# Designing a minibinder for a clan AA aspartic protease

The binder covers a surface built mostly of strands and loops, where an exposed strand with acidic side chains lies beside a patch of hydrophobic residues. This surface belongs to a clan AA aspartic protease from Chloroflexota, possibly shown here as a single domain. All structures and binding changes are computed for each variant rather than measured.

Target: MGRTEVNATIIGPEVERDFTFLVDTGAVFVGLPAEAIEDLGLVPIPDGSRRFVTANGVVERDTYSAYGRLEEQGFLATVITSPIPLIGYELLENMRFRVNPVTQSLERVGDEEMWPPYQL

Starting binder, 73 residues: RRRRRRRLSRPSALRFLVRMLYFVFVRARARNDDDDDDDYDFPFAGYRGMSRSSLRSFILRITRKVLAFIRRQ

In silico complex, binder last:
Amino acid sequence: MGRTEVNATIIGPEVERDFTFLVDTGAVFVGLPAEAIEDLGLVPIPDGSRRFVTANGVVERDTYSAYGRLEEQGFLATVITSPIPLIGYELLENMRFRVNPVTQSLERVGDEEMWPPYQL
Amino acid sequence: RRRRRRRLSRPSALRFLVRMLYFVFVRARARNDDDDDDDYDFPFAGYRGMSRSSLRSFILRITRKVLAFIRRQ
């Protein structure tokens, strides 16, 4: 419906950084600008390049692994390069979050089920 | 802007490493046909098709990077 933004921390091996992410219903990964990926020191997933179909054709992107924290809930992130910070709706559903279409805000479902490691 | 970027403390770097190791463990267990009906394998989808040797190499690289960071602290 409208745009939904969420604040979350992405954690690399040496540095963590806060971002305002745009929730993207068309994405299944976390997207970060290349400078942010480098600054966080994220390690590429070996043989983890993925092909994505875009409006401009098929592109191939490396993927990275990072840890994330959103509203005190930890999650594992598969990160790809994106011009702006994006967070996929499927990831939020895996954390049992839903978008409230009226307020354009995240709502948590079943907080008890978020005890780490709930399925990482 | 500076408060948006923080170096990890030594305990936080160790927690990062433990969480990465746990991720590999959870992936191995998820492949054992557990009853996790509502579980979307988003984190595991990124690792689909990755061999055991690639997972091992990935963990070794992260471990080395974290330990080097801790030593510099």

Each candidate is made from the best design so far and compared with it. Replacements are always in the binder.

## Candidate 1

Binder F16, in the first helix, rests against target I11, G12, P13 and Y67, while loop residue D38 has no steady contact. Is F16→A/D38→N predicted to bind more tightly?

Prediction: No, far less tightly. The binder cannot be placed reliably. Removing a ring that covers four target residues is the likelier cause, though neither replacement is tested alone.

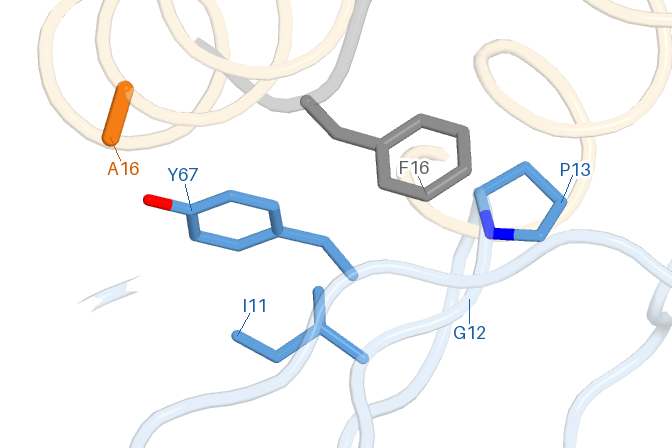
F16→A laid onto the earlier pose near target I11, G12, P13 and Y67, with the old side chain gray, the new one orange and the target blue. Only one of the repeated predictions is pictured each time, with dashes for its possible hydrogen bonds; some don't hold up in repeat predictions, and the text doesn't count them.

## Candidate 2

Binder M20 touches target L76, and F69, in the third helix, touches target E14. How does M20→I/F69→R affect recognition of the target?

Prediction: Recognition suffers badly, and the binding position becomes uncertain. Branched isoleucine may fit less well than flexible methionine, and placing arginine near a glutamate does not rescue the pair.

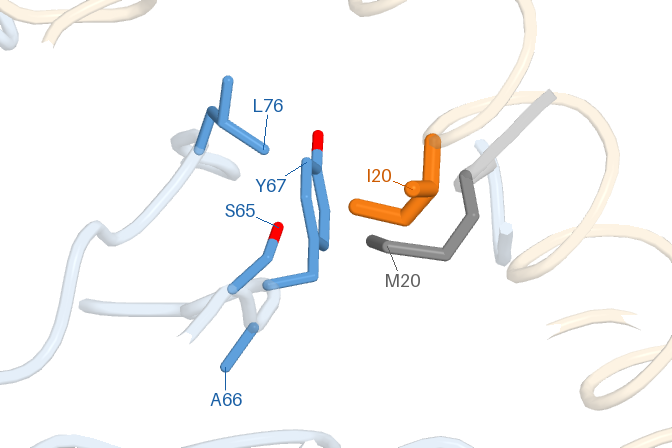
M20→I beside target S65, A66, Y67 and L76.

## Candidate 3

Binder A13 grazes target P13, and R61 lies against target V43. What does A13→L/R61→K do to predicted affinity?

Prediction: It lowers it sharply, leaving no dependable complex. Lysine keeps the charge, so crowding by the larger leucine is a plausible but unproven explanation.

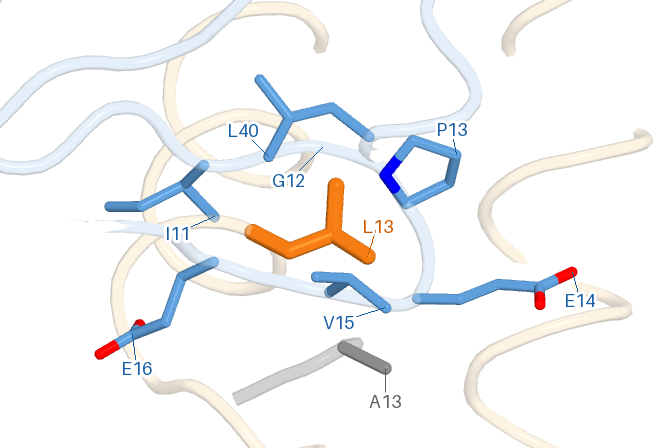
A13→L laid onto the earlier pose near target I11, P13 and E14.

## Candidate 4

Binder F23 meets target L76, and F69 meets target E14. Should F23→L/F69→W bind more tightly?

Prediction: No, far less tightly. No convincing arrangement emerges. One side chain shrinks while the other grows, and the contacts cannot tell us which matters.

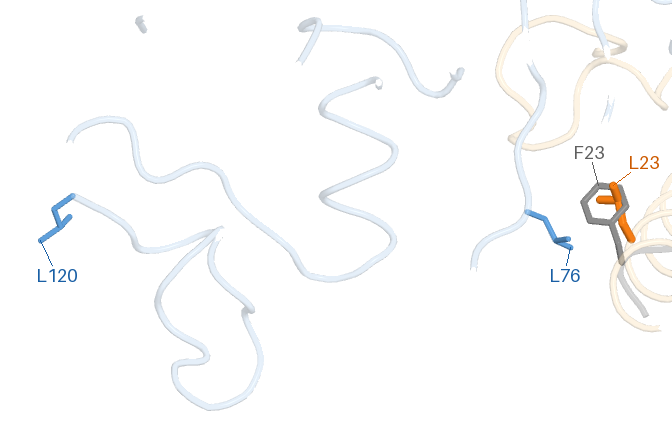
F23→L with target L76 and L120.

## Candidate 5

Binder R5, on a short strand, lies along target V15 and R17 and forms a salt bridge with D39. Binder K65 touches target P13 and G41, hydrogen bonding to the latter's backbone. What happens to recognition with R5→E/K65→Q?

Prediction: Recognition suffers greatly, and the placement is unreliable. Glutamate would probably repel target D39, although losing the lysine may also contribute.

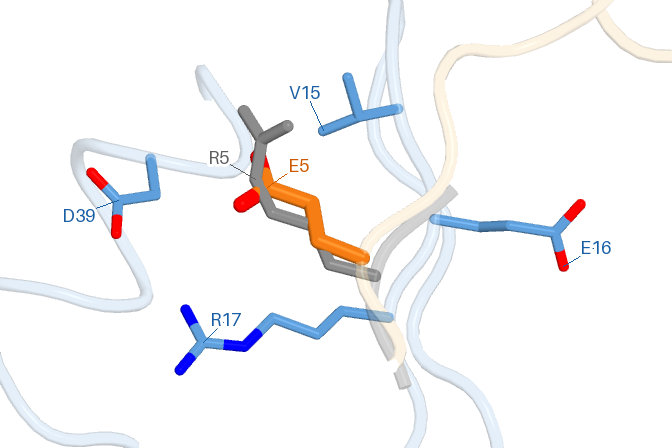
R5→E near target V15, E16, R17 and D39.

## Candidate 6

Binder R19 leans on target Y67, and Y47, in the second helix, on target I45. How does R19→M/Y47→F change predicted affinity?

Prediction: It lowers it steeply, with no trustworthy binding position. Both replacements remove polar groups, which suggests these sites need more than hydrophobic bulk.

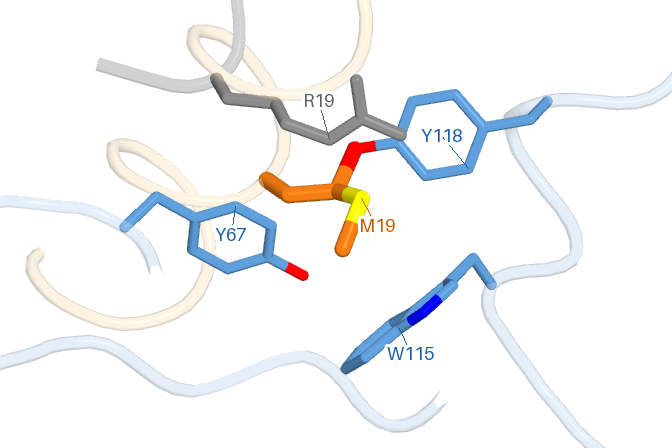
R19→M near target Y67, W115 and Y118.

## Candidate 7

Binder R19 and R61 contact target Y67 and V43, respectively. Is tighter binding expected from R19→H/R61→L?

Prediction: No, much weaker binding. The binder has no clear place to sit. Shorter side chains may miss surfaces that arginine reaches, and the pair also gives up positive charge.

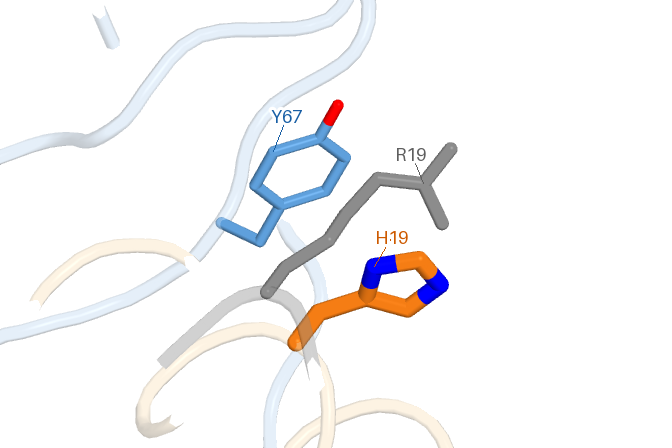
R19→H laid onto the earlier pose beside target Y67.

## Candidate 8

Binder F16 covers target I11, G12, P13 and Y67, and F23 touches target L76. How well does F16→W/F23→M recognise the target?

Prediction: Recognition improves, and both replacements are kept. W16 loses target Y67 but retains the other contacts and hydrogen bonds to the I11 backbone, while M23 still touches target L76. Tryptophan's ring NH, which phenylalanine lacks, may help offset contacts lost by binder F58 and K65.

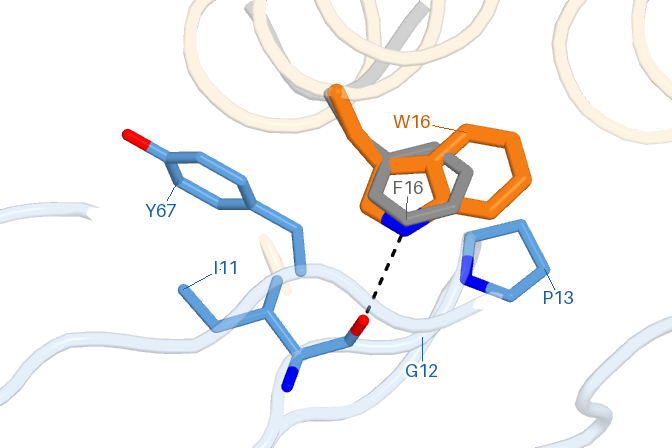
F16→W against target I11, G12, P13 and Y67.

## Candidate 9

Binder F44, in a loop, touches target L76, and F69 touches target E14. What does F44→Y/F69→Y do to predicted affinity?

Prediction: It raises it, and both tyrosines are carried forward. Y69 adds a hydrogen bond to the target's E14 backbone, whereas Y44 only brushes target L76 and T78. The new bond is a plausible source of the gain, though it is not isolated.

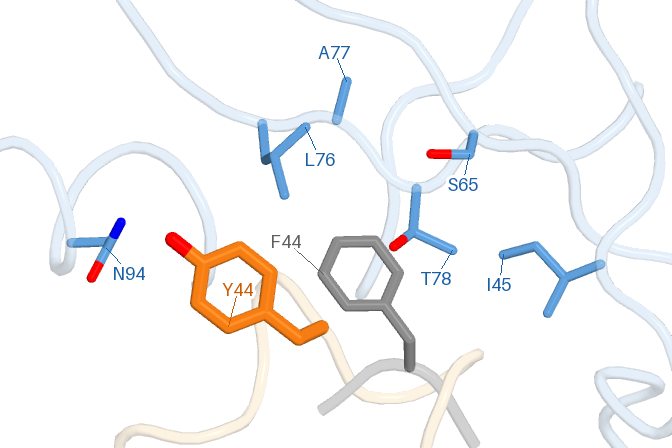
F44→Y near target I45, L76, A77 and T78.

## Candidate 10

Binder F42 now just grazes target E90, and G46, in the second helix, lightly touches target I45, D47, G48 and T63. Is F42→D/G46→P expected to bind more tightly?

Prediction: Yes, more tightly, making it the best design so far. P46 settles against target I45, while D42 hardly touches V28. Binder R19 and Y22 also reach target Y118 and W115, though a few other contacts disappear. Proline may help by stiffening the backbone while adding a compact hydrophobic surface.

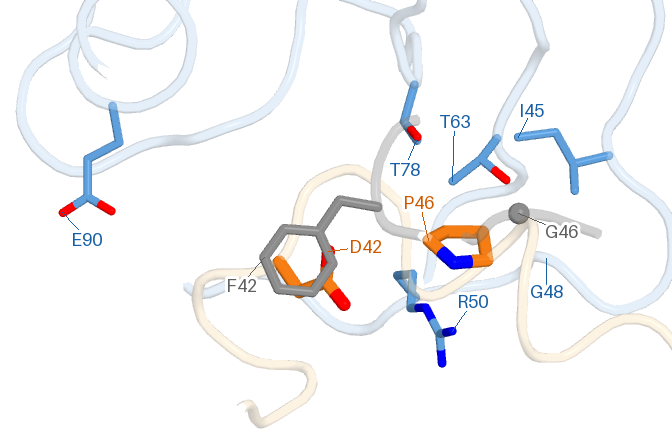
G46→P and F42→D near target I45, R50, T78 and E90.

## Candidate 11

Binder R6 pairs backbone to backbone with target E16 and forms salt bridges with E16 and D18, despite the target's nearby R69. Binder R19 touches target Y67, P117 and Y118. How does R6→L/R19→W affect recognition?

Prediction: Recognition suffers. L6 keeps only the backbone bond, and binder R2 loses its salt bridge to target D18. W19 touches target Y67 and P116. The lost charge pairing probably contributes to the decline.

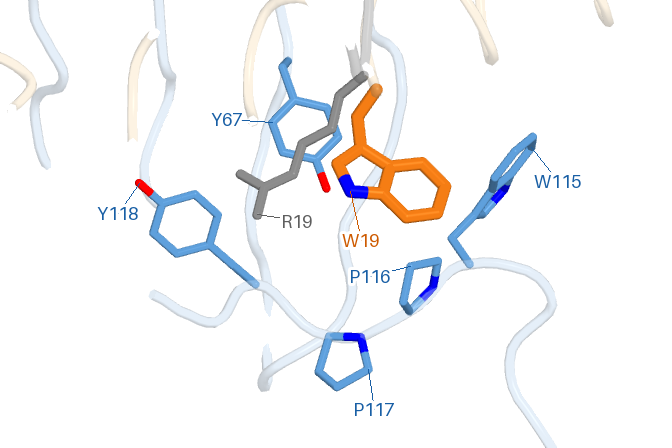
R19→W beside target Y67, P116, P117 and Y118.

## Candidate 12

Binder R5 contacts target V15 and R17 and pairs with D39, while P46 rests on target I45. What is the expected effect of R5→Q/P46→W on affinity?

Prediction: It lowers it. Q5 trades the salt bridge for a hydrogen bond to target R17, and W46 leaves target I45 for V28, R50 and T78. Binder R2 and R4 also lose their bonds to target D18. The new contacts apparently cannot make up for a weakened strand.

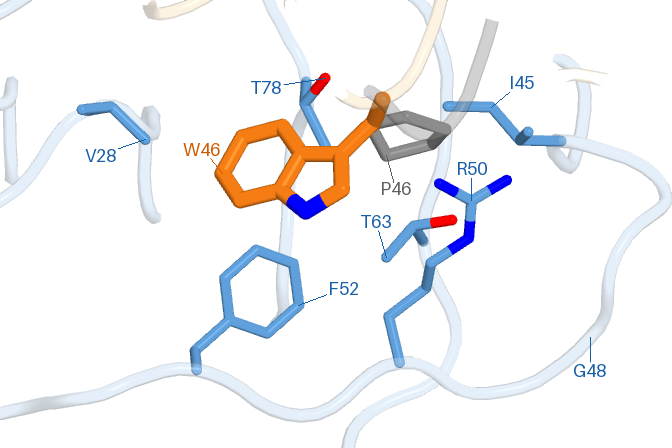
P46→W among target V28, I45, R50 and T78.

## Candidate 13

Binder P46 touches target I45, and K65 spans target P13, G41 and V43. Should P46→Y/K65→Y bind more tightly?

Prediction: No, far less tightly, with no reliable placement. Both positions have now lost ground in two pairings, hinting that compact proline and slender lysine fit better than the alternatives.

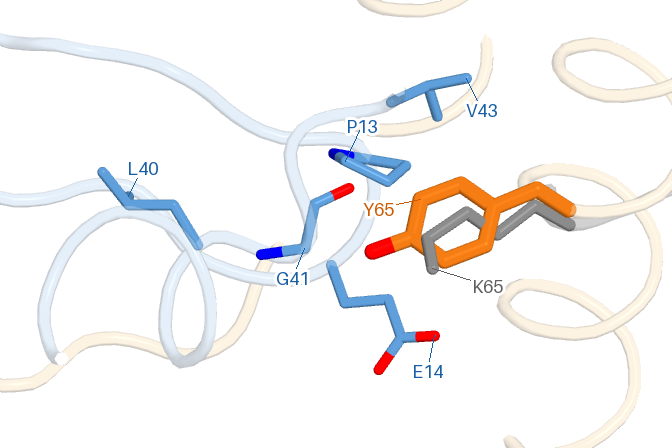
K65→Y laid onto the earlier pose near target P13, G41 and V43.

## Candidate 14

Binder R6 forms salt bridges with target E16 and D18. Binder Y44 now lies against target L76 and hydrogen bonds to its backbone. What does R6→H/Y44→L mean for recognition?

Prediction: Recognition suffers. H6 keeps its backbone bond without the salt bridges, and L44 touches target L76 without the hydrogen bond. As with leucine at position 6, the acidic pair seems to need arginine's reach and charge.

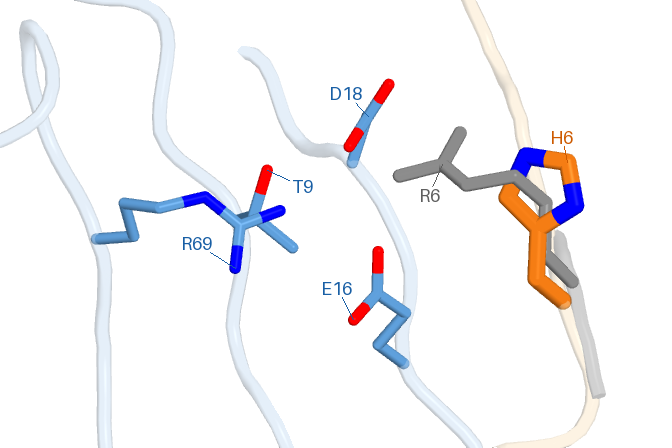
R6→H near target T9, E16, D18 and R69.

## Candidate 15

Binder A13 skims target P13, while W16 covers target I11, G12 and P13 and bonds to the I11 backbone. Where does A13→F/W16→M take predicted affinity?

Prediction: Sharply down, and the complex becomes uncertain. Echoing candidates 1 and 3, this suggests that position 16 needs a ring, position 13 needs to stay small, or both.

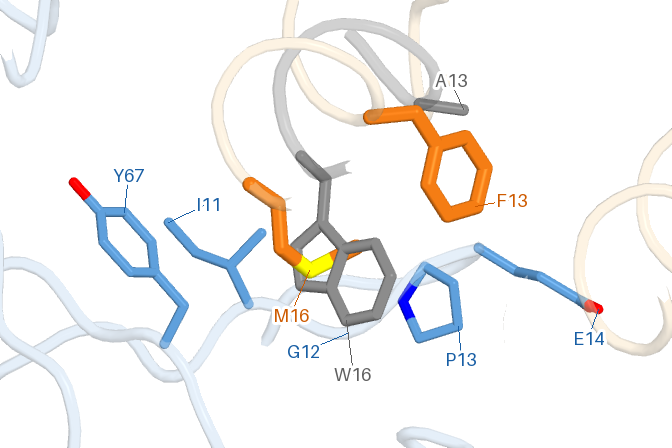
W16→M and A13→F laid onto the earlier pose near target I11, G12, P13 and Y67.

## Candidate 16

Binder D41, in a loop, sits near the like-charged target E90. Binder Y47 contacts target I45, S65, L76 and A77 and hydrogen bonds to the A77 backbone. Is D41→A/Y47→H predicted to bind more tightly?

Prediction: No, less tightly. A41 has no steady contact, H47 retains only target I45, and binder M23 loses target Y67 and F75. Giving up tyrosine's reach and hydroxyl probably outweighs any relief from repulsion.

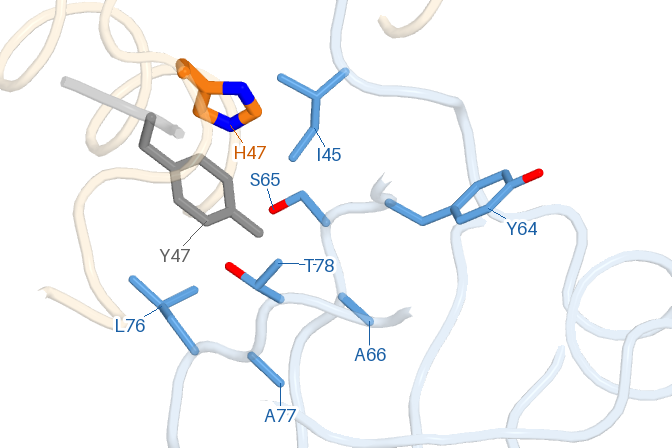
Y47→H near target I45, S65, L76 and A77.

## Candidate 17

Binder M23 touches target Y67, F75 and L76, and D41 remains close to target E90. How does M23→L/D41→N affect recognition?

Prediction: Recognition improves, and both replacements are kept. L23 holds target Y67 and L76, and neutral N41 rests against target E90, plausibly easing repulsion. Some contacts elsewhere are lost, but binder W16 gains a bond to the target's G12 backbone and M20 reaches target S65 and A66. Leucine at 23 also appeared in candidate 4, so that loss may reflect F69→W or the earlier surroundings.

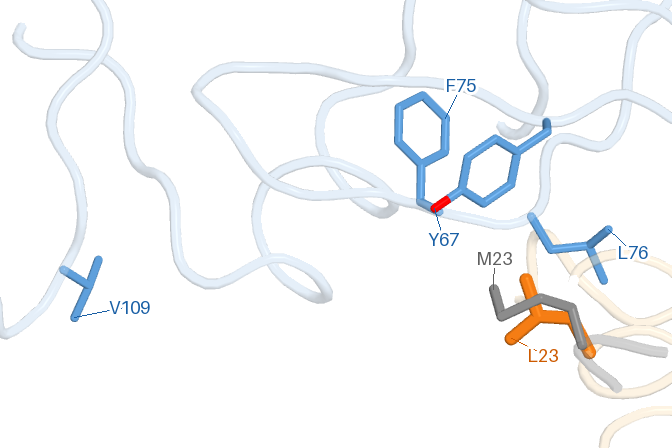
M23→L beside target Y67, F75 and L76.

## Candidate 18

Binder R5 contacts target V15 and R17 and forms a salt bridge with D39. Binder S54 touches target P46 and hydrogen bonds to D47. What does R5→Y/S54→N do to predicted affinity?

Prediction: It lowers it. Y5 spreads over target V15, R17, D39 and L40 and hydrogen bonds to R17, but cannot form the salt bridge. N54 loses the bond to target D47, and binder R4 loses its backbone pairing with target D18. Broader contact seems a poor substitute for these polar links.

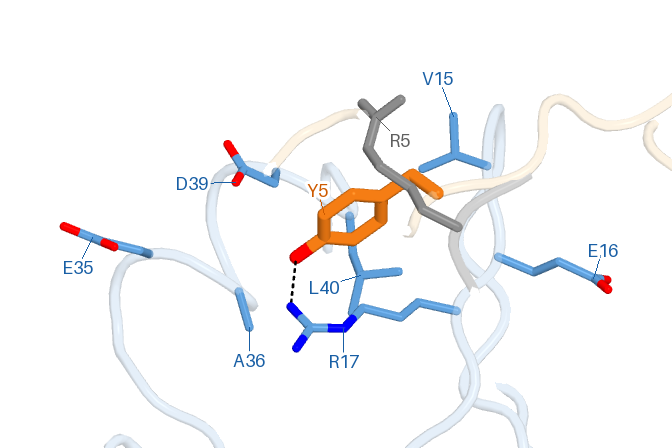
R5→Y near target V15, R17, D39 and L40.

## The resulting design

Candidate 17 is the best overall, with a confidently modelled interface and far better predicted binding than the start. It carries F16→W/F23→L/D41→N/F42→D/F44→Y/G46→P/F69→Y.

Final binder: RRRRRRRLSRPSALRWLVRMLYLVFVRARARNDDDDDDDYNDPYAPYRGMSRSSLRSFILRITRKVLAYIRRQ

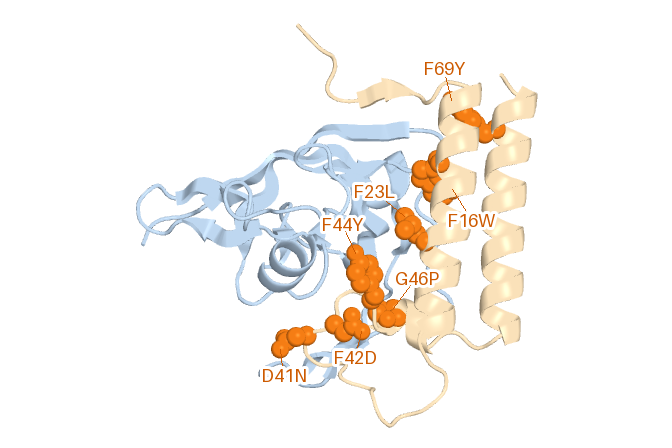
The whole final complex, with the target pale blue, the binder pale orange and side chains that differ from the start as orange spheres.

## What this target wants

The predictions favor a binder strand that pairs with the backbone of target E14, E16 and D18. Along it, binder R5 meets target D39, R6 meets target E16 and D18, and L8 covers the neighbouring hydrophobic residues.

They also favor aromatic side chains that can hydrogen bond: binder W16 at target I11 and G12, Y44 at target L76, Y47 at target S65 and A77, and Y69 at target E14. Hydrophobic M20 and L23 cover target Y67 and L76, compact P46 fits against target I45, and neutral N41 suits target E90. In the third helix, F58, R61 and K65 gather around target V43.

The predictions argue against replacing the arginines at binder positions 5, 6, 19 and 61 or the lysine at 65, removing the ring at 16 or the tyrosine at 47, and adding bulk at 13 or 46. Because every replacement comes in a pair, each single-position preference remains an inference.